The target is the HNH domain-containing protein from Eubacteriales, and the binder is a nanobody; residues are numbered sequentially along each chain.

Target sequence: MLKSCQYCGRIHPKNYDCGRKPKRIKRDTKAYRFHRTQAWQDKSIEIRRRDHYLCQCCIRLMHGTMRKHNYDDLSVHHIVPIAEDYEQRLDDDNLITVCGHHHEMAESGQIDREVLHEIAKEQNEKREMQG

Starting nanobody, the first template: EVQLVESGGGLVQPGGSLRLSCAASGSISYIFYMAWYRQAPGKGRELVAGIYSSGRTEYADSVKGRFTISRDNAKNTLYLQMNSLRPEDTAVYYCAFKIYLASEPNAKEYWGQGTLVTVSS

Computed backbone of the complex, before any changes:
Amino acid sequence: MLKSCQYCGRIHPKNYDCGRKPKRIKRDTKAYRFHRTQAWQDKSIEIRRRDHYLCQCCIRLMHGTMRKHNYDDLSVHHIVPIAEDYEQRLDDDNLITVCGHHHEMAESGQIDREVLHEIAKEQNEKREMQG
Amino acid sequence: EVQLVESGGGLVQPGGSLRLSCAASGSISYIFYMAWYRQAPGKGRELVAGIYSSGRTEYADSVKGRFTISRDNAKNTLYLQMNSLRPEDTAVYYCAFKIYLASEPNAKEYWGQGTLVTVSS
Repeated sequence: MLKSCQYCGRIHPKNYDCGRKPKRIKRDTKAYRFHRTQAWQDKSIEIRRRDHYLCQCCIRLMHGTMRKHNYDDLSVHHIVPIAEDYEQRLDDDNLITVCGHHHEMAESGQIDREVLHEIAKEQNEKREMQG
Repeated sequence: EVQLVESGGGLVQPGGSLRLSCAASGSISYIFYMAWYRQAPGKGRELVAGIYSSGRTEYADSVKGRFTISRDNAKNTLYLQMNSLRPEDTAVYYCAFKIYLASEPNAKEYWGQGTLVTVSS
């Protein structure tokens, strides 16, 4: 069957490889390998619990917040990325629970890392005081 | 609009004590950092003490052991307890907050108008 190709714009058979179809790239990086470890899975759960399963930027009504108590689309974000400093990969002060929107803001530099570090430290202090 | 109001300045003898306050008003999302700065006549503005949202503090070497920064998060109020005051502590003291607002993607820095502390015999 001939169809217009969404990648190259030419008409060719559906199964014809025109070389313009984006390849899905998986890289065997330290970050990729680390995210598959049991240690990360356990830490990720621990940090989500520390953060009460809420986006820590939304609860503080930071820019881009649609609702204060946001429990959707959460992930545990490395403030200093693994690629920059592998040794901080499991540090509680380097980990924060955020929604997808604030995760993108953090990665693009719209939220200073110093602020994210202080939020993580604040959460660590609250957890320690609760015992 | 966020406004910072300092109070507690005045004239005190060497060895005396003062407690400065700085209250923030307005629509505030998140206060990341609060600090006291001072500026003596003919000199630049210098950090005296700062406190982060985590509770972590920092002090200028010249005031360590004599000054204590603290806060009341419920009132968005910053304090500076100044003990064992010296003539060289004479300055206009300013509070400064770094604040995230819902309307802005970046933190903004807000300053009070200053309160004069004079340490003199």

Every structure and every binding outcome described here is computed, and none has been measured.

Pro105 sits in CDR3 of the nanobody. Describe what the mutation Pro105Asn is predicted to do to binding. Decline. The loss is plain, though not among the most severe a mutation can cause. In the template, Pro105 rests against His63 of the target. With asparagine there, the model no longer settles on a dependable placement, so no replacement contact can be read. Losing the proline's contact with His63 may be the reason, but the model can't confirm it. The template stays as it is.

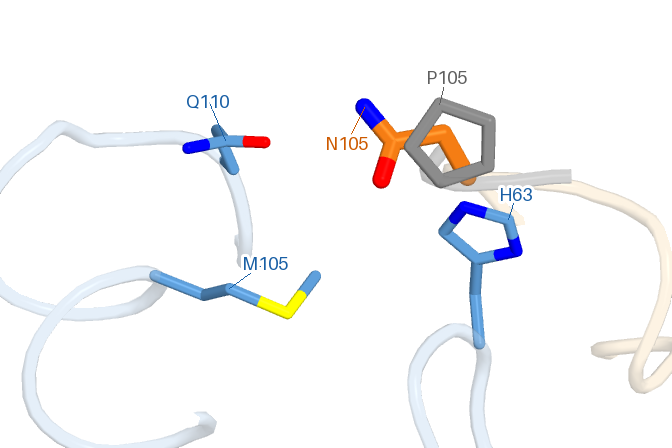
Close-up of Pro105Asn, with the old side chain in gray, the new one in orange and target residues His63, Met105 and Gln110 in blue. These views use one predicted model apiece and draw its polar contacts as dashes; a bond that most other predictions lack is treated as absent in the text.

Also in CDR3, Ala102 is replaced by a larger, polar residue. Is it correct to say that the Ala102His candidate is predicted to outperform the template? Incorrect; the two are expected to perform about equally. The backbone of binder residue 102 hydrogen-bonds to the target's His63 before and after the change. The histidine side chain adds a hydrogen bond to the backbone of the target's Thr65. One extra polar contact apparently adds little here, and the contacts don't show why. Ala102 remains in the template.

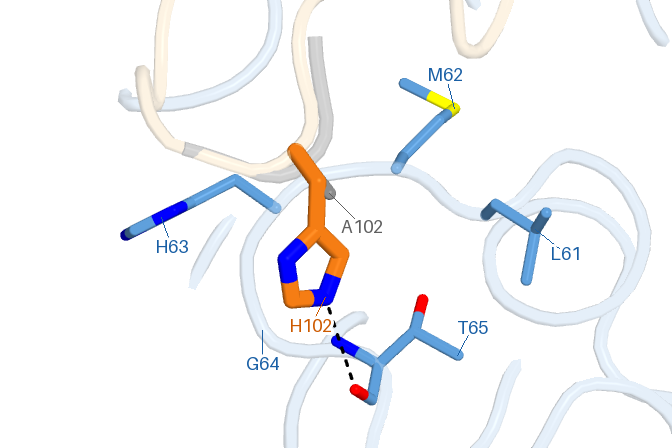
Close-up of Ala102His, with target residues Leu61, Met62, His63, Gly64 and Thr65.

Ser54 lies in CDR2, and threonine differs from it by a single methyl group. Would you expect Ser54Thr to help this binder engage the target? No, it should hinder engagement, and the predicted loss is large. In the template, Ser54 hydrogen-bonds to the target's Glu118 and lies against Lys121. The threonine version yields no reliable arrangement at the interface. Since threonine keeps the hydroxyl, its added bulk is the likelier problem. Ser54 stays.

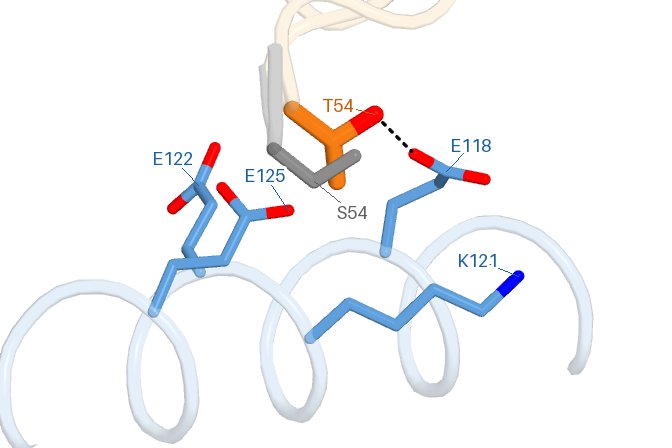
Close-up of Ser54Thr, with target residues Glu118, Lys121, Glu122 and Glu125.

The same serine can also be exchanged for a long, positively charged residue, facing a target surface rich in glutamates. What is the predicted effect of Ser54Arg on binding? Decline, and a steep one. The serine's hydrogen bond to Glu118 and its contact with Lys121 have no trustworthy successors in the model. Opposite charge to the nearby glutamates might have seemed an advantage, but arginine is far larger than serine, and the size probably counts for more. The template is unchanged.

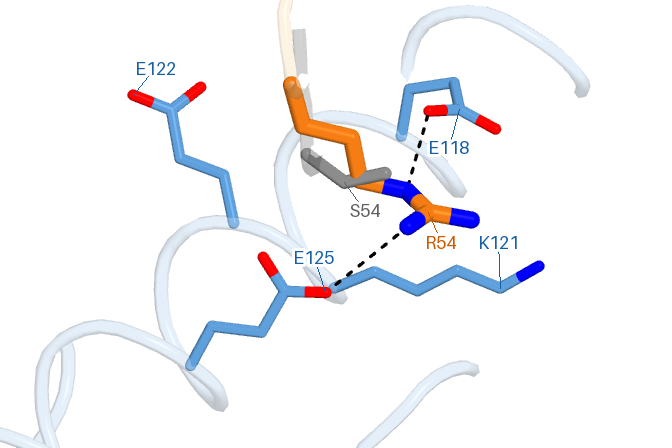
Close-up of Ser54Arg, with target residues Glu118, Lys121, Glu122 and Glu125.

Ser29 is in CDR1. Is it correct to say that Ser29Tyr is predicted to improve on the template? Incorrect; it is expected to fall far short. The template's Ser29 sits against the target's Leu61 and hydrogen-bonds to that residue's backbone. Once tyrosine takes its place, the modelled complex is too uncertain to show what the new ring touches. A plausible reading is that a large aromatic side chain doesn't fit where a small one did. Ser29 is kept.

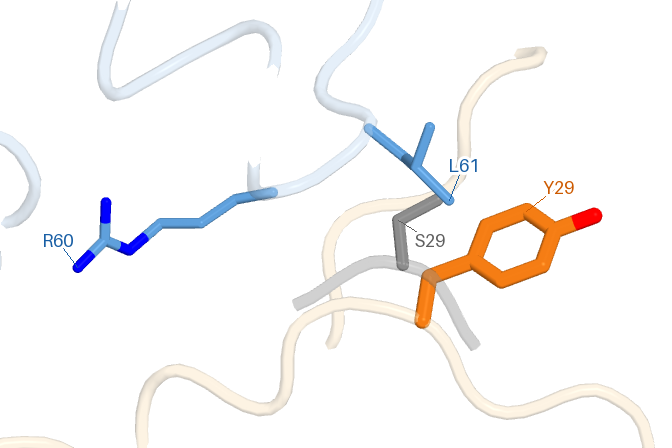
Close-up of Ser29Tyr, with target residues Arg60 and Leu61.

Next to it in CDR1, Tyr30 is already aromatic, and the mutation offers a larger aromatic. Would you expect Tyr30Trp to help the nanobody engage the target? Yes, it should help, according to the prediction. Tyr30 lies against the target's Arg60 and Ile119. Trp30 keeps both neighbors and also reaches Met62 and Val115. The wider, more hydrophobic ring system likely gains by covering more of this largely nonpolar patch. Tyr30Trp is carried forward, and the template now contains Trp30.

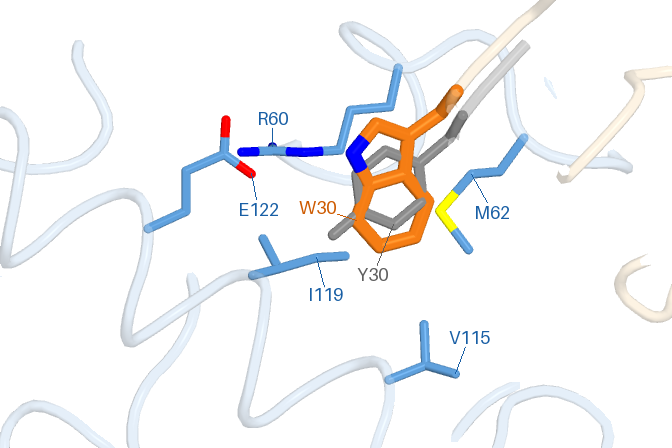
Close-up of Tyr30Trp, with target residues Arg60, Met62, Val115, Ile119 and Glu122.

Arg56, in CDR2, carries a positive charge, and glutamate would reverse it. How is Arg56Glu predicted to change binding? Decline, and a large one. Arg56 forms a salt bridge with the target's Glu118, although the target's Lys121, of like charge, is also close. With Glu56, no interface can be modelled with confidence. The simplest inference is electrostatic: a favorable pairing with Glu118 is replaced by two negative charges that repel. Arg56 remains in place.

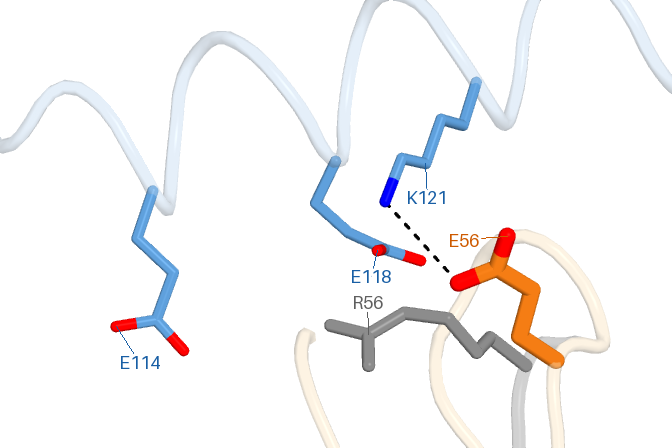
Close-up of Arg56Glu, with target residues Glu114, Glu118 and Lys121.

Phe32, in CDR1, can be trimmed to a smaller hydrophobic residue. Is it correct to say that Phe32Val is predicted to outperform the template? Incorrect; it is expected to bind less well, by a plain margin. Phe32 covers the target's Glu114, Val115 and Glu118. Val32 keeps only a marginal touch on Glu118, and elsewhere the binder's Tyr52 loses its hydrogen bond to Glu114. Valine is hydrophobic too, so the missing size and aromatic surface probably matter. The phenylalanine is retained.

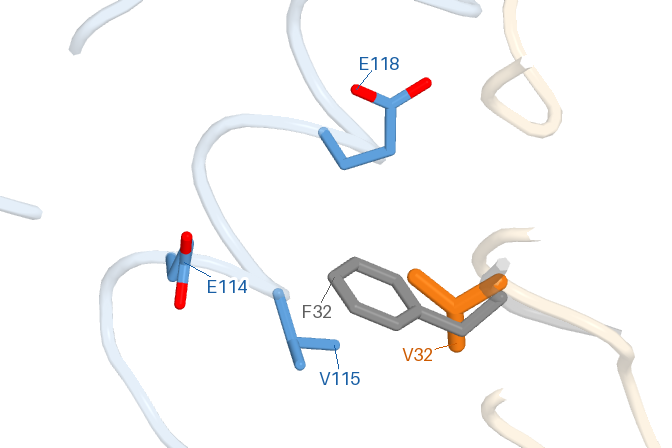
Close-up of Phe32Val, with target residues Glu114, Val115 and Glu118.

Back at position 105 in CDR3, a charged residue can stand in for proline. Would you expect Pro105Glu to help the binder engage the target? No, engagement seems unaffected in the prediction. Glu105 still lies against His63, as Pro105 does. Farther away, the binder's Arg56 gains a salt bridge with the target's Glu114, while the binder's Ser54 gives up its contact with Glu122. Keeping the contact with His63 may be what makes this change tolerable. Pro105 stays in the template.

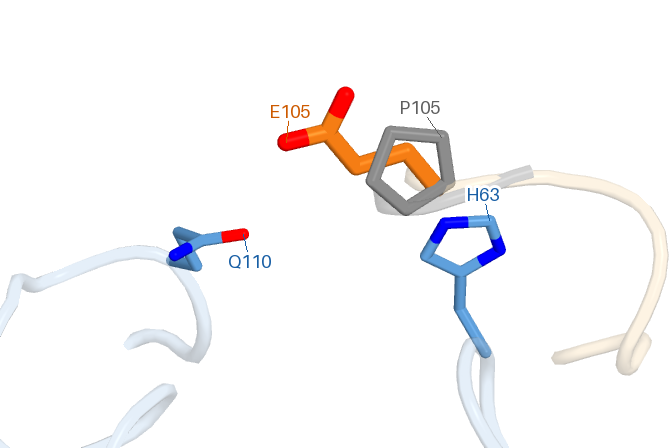
Close-up of Pro105Glu, with target residues His63 and Gln110.

Position 54 in CDR2 comes up again, this time with lysine. Describe the predicted consequence of Ser54Lys for binding. Decline, and once more a large one. In the current template, Ser54 hydrogen-bonds to Glu118 and lies against both Lys121 and Glu122 of the target. The lysine candidate gives no dependable interface to compare. Lysine is much bulkier than serine and brings a positive charge near the target's Lys121, and either could contribute. The serine is kept.

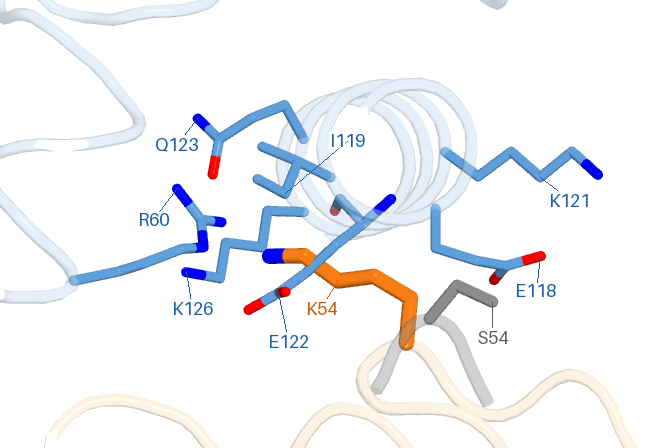
Close-up of Ser54Lys, the variant laid onto the earlier design's pose, with target residues Arg60, Glu118, Ile119, Lys121, Glu122, Gln123 and Lys126.

Tyr52, in CDR2, can lose its hydroxyl while keeping its ring. Is it correct to say that the Tyr52Phe candidate is predicted to outperform the template? Incorrect; performance is expected to be on a par. Tyr52 hydrogen-bonds to the target's Glu114 and rests against Glu118. Phe52 can't make the hydrogen bond, but it stays against Glu118. The ring contact therefore seems to matter more than the hydroxyl. Tyr52 remains, since nothing is gained by replacing it.

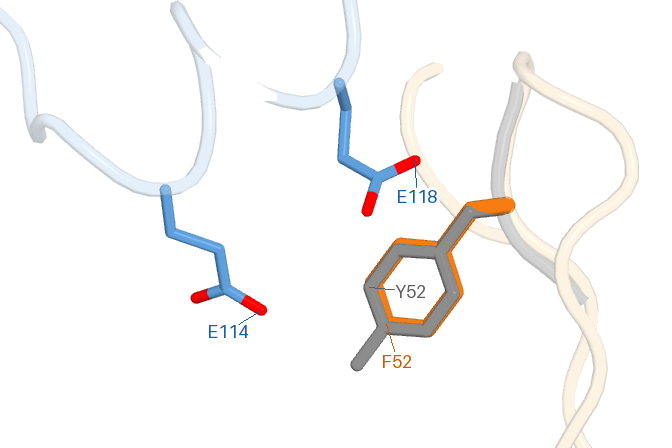
Close-up of Tyr52Phe, with target residues Glu114 and Glu118.

Ser53 sits between Tyr52 and Ser54 in CDR2. Would you expect Ser53Asp to help this nanobody engage the target? No, it should hinder engagement severely, if the prediction holds. Ser53 hydrogen-bonds to the target's Glu122. With aspartate, the model finds no convincing way to seat the binder. A negative charge facing Glu122 would be expected to repel it, which offers a reasonable explanation. The template keeps Ser53.

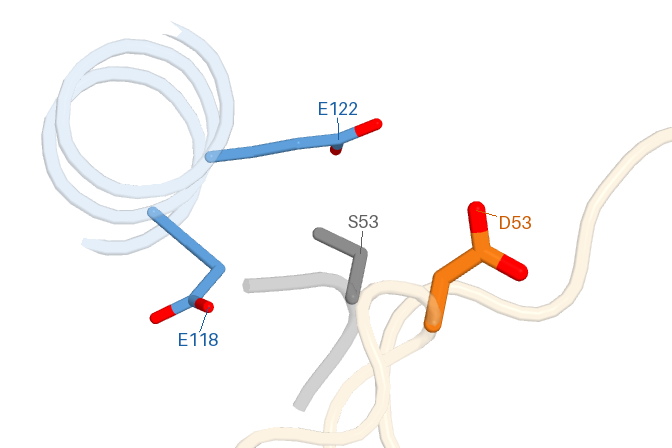
Close-up of Ser53Asp, with target residues Glu118 and Glu122.

If a negative charge is a poor choice at position 53, a positive one is the natural comparison. What does Ser53Arg do to predicted binding? Decline, again by a wide margin. The serine's hydrogen bond to Glu122 is not replaced by any contact that can be trusted. Arginine has the opposite charge to Glu122, so repulsion from that residue can't explain this result. Its much greater size might, and aspartate is also larger than serine. Ser53 survives in the template.

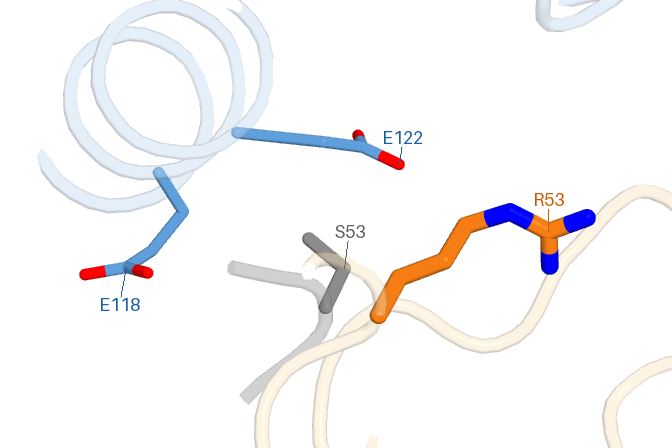
Close-up of Ser53Arg, with target residues Glu118 and Glu122.

In CDR1, Ser29 can also be reduced to no side chain at all. Is it correct to say that Ser29Gly is predicted to outperform the template? Incorrect; it is expected to perform about the same. Ser29 lies against the target's Leu61 in the current template, whereas Gly29 makes no steady contact with the target. The binder's Tyr52 also loses its hydrogen bond to Glu114. Neither loss appears costly, so the serine side chain probably contributes little. Ser29 is left as it was.

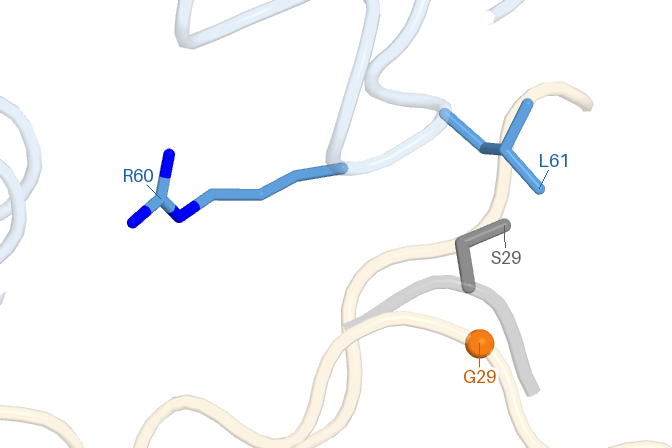
Close-up of Ser29Gly, with target residues Arg60 and Leu61.

At position 102 in CDR3, alanine can give way to a larger hydrophobic residue. Would you expect Ala102Leu to help the binder engage the target? Yes, it should help, by prediction. The backbone of residue 102 keeps its hydrogen bond to His63, and the leucine side chain now lies against the target's Thr65. Extra hydrophobic surface at this spot is the likely benefit. Ala102Leu is carried forward, so the template now holds both Trp30 and Leu102.

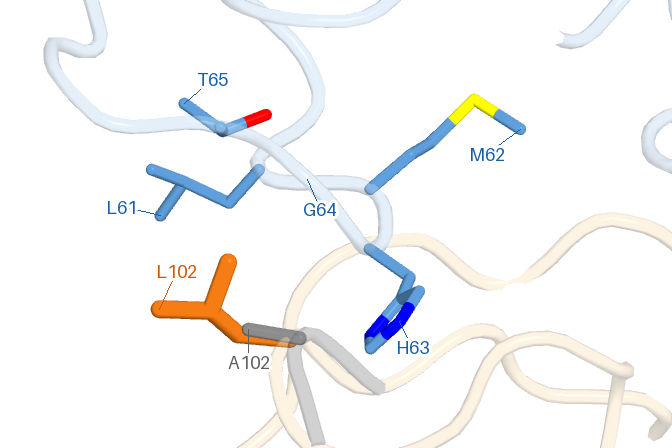
Close-up of Ala102Leu, with target residues Leu61, Met62, His63, Gly64 and Thr65.

Phe32 in CDR1 can also be exchanged for a small polar residue. Describe the predicted effect of Phe32Asn on binding. Decline, and a large one. Phe32 lies across Glu114, Val115 and Glu118 of the target, and the asparagine version leaves no interface clear enough to interpret. Asparagine lacks both the aromatic ring and the hydrophobic character of phenylalanine, which fits a larger predicted loss than valine causes. Phe32 stays.

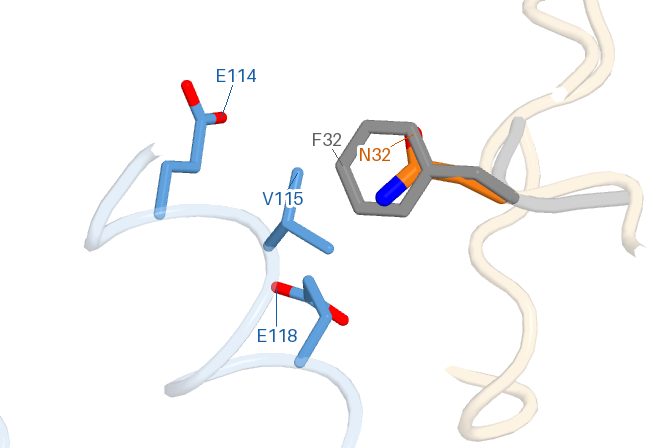
Close-up of Phe32Asn, with target residues Glu114, Val115 and Glu118.

Leu101, in CDR3, precedes the new Leu102, and the mutation swaps its hydrophobic side chain for a negatively charged one. Is it correct to say that Leu101Asp is predicted to outperform the template? Correct; it is expected to bind better. Leu101 makes only slight contact with the target's Leu61 and His63. Asp101 forms a hydrogen bond, backbone to backbone, with His63. Leu102 gains a similar backbone pairing with Leu61 and lies against it, while Ser29 lets go of Leu61. The improvement may come from this closer backbone engagement, though the contacts don't show what the aspartate side chain itself adds. Leu101Asp joins the template.

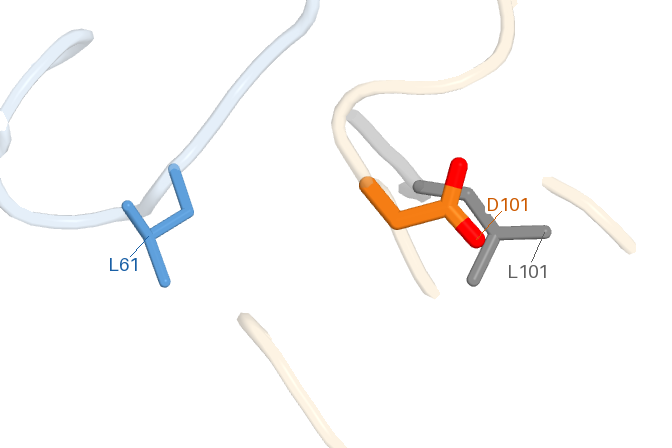
Close-up of Leu101Asp, with target residue Leu61.

Ser54 in CDR2 can also take a negative charge. Would you expect Ser54Glu to help this nanobody engage the target? No, it should hinder engagement, with a large predicted loss. Here the contacts can be read. Glu54 still touches Glu118, Lys121 and Glu122, and its backbone hydrogen-bonds to Glu118, but its charge sits close to the like charge of Glu118. The binder's Ser53 also loses its hydrogen bond to Glu122. Repulsion between the glutamates is a likely cause, despite the many contacts. Ser54 is retained.

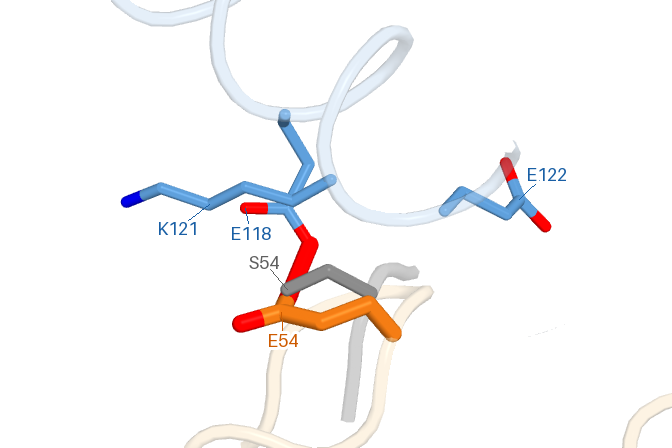
Close-up of Ser54Glu, with target residues Glu118, Lys121 and Glu122.

The best design overall is therefore the starting nanobody with Tyr30Trp, Leu101Asp and Ala102Leu, and it is predicted to bind far better than the start: EVQLVESGGGLVQPGGSLRLSCAASGSISWIFYMAWYRQAPGKGRELVAGIYSSGRTEYADSVKGRFTISRDNAKNTLYLQMNSLRPEDTAVYYCAFKIYDLSEPNAKEYWGQGTLVTVSS

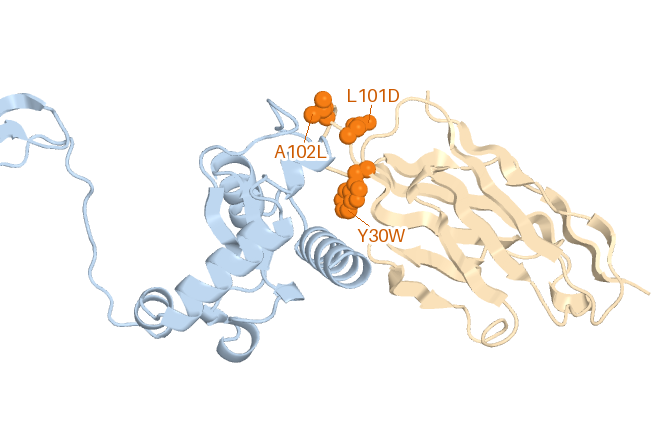
The whole final complex, with the target in pale blue, the binder in pale orange and the side chains that differ from the start as orange spheres.

What the predictions favor is a binder that matches two neighboring surfaces: a helical face rich in glutamates, and the loop from Leu61 to Thr65.

On the helical face, large aromatics do well in CDR1. Tryptophan at position 30 covers Arg60, Met62, Val115 and Ile119, and phenylalanine at 32 is preferred over valine and, more strongly, over asparagine. Position 29 beside them tolerates serine or glycine but not tyrosine. In CDR2, an aromatic ring suits position 52, with or without a hydroxyl. Serine is the best choice tried at both 53 and 54. Charged replacements of either sign fare badly at both, and at 54 even threonine does, so small and neutral is the safest reading. Arginine at 56 pairs with Glu114 and Glu118, and reversing its charge is predicted to be costly.

Along the loop, CDR3 engages largely through its backbone. Leucine at 102 adds useful hydrophobic contact, where histidine is merely neutral. Aspartate at 101 is favored over leucine, for reasons only partly visible. Position 105 accepts proline or glutamate, both of which touch His63, but not asparagine. Tyr100 lies against Met62 and Val115, but no substitution there has been tried, so its importance remains open.

The main things to avoid are added bulk at 29, 53 and 54, negative charge facing the glutamates, and the loss of the aromatic ring at 32. An extra contact is no guarantee of a gain: His102 adds one without benefit, and Glu54 makes several and is still predicted to fail.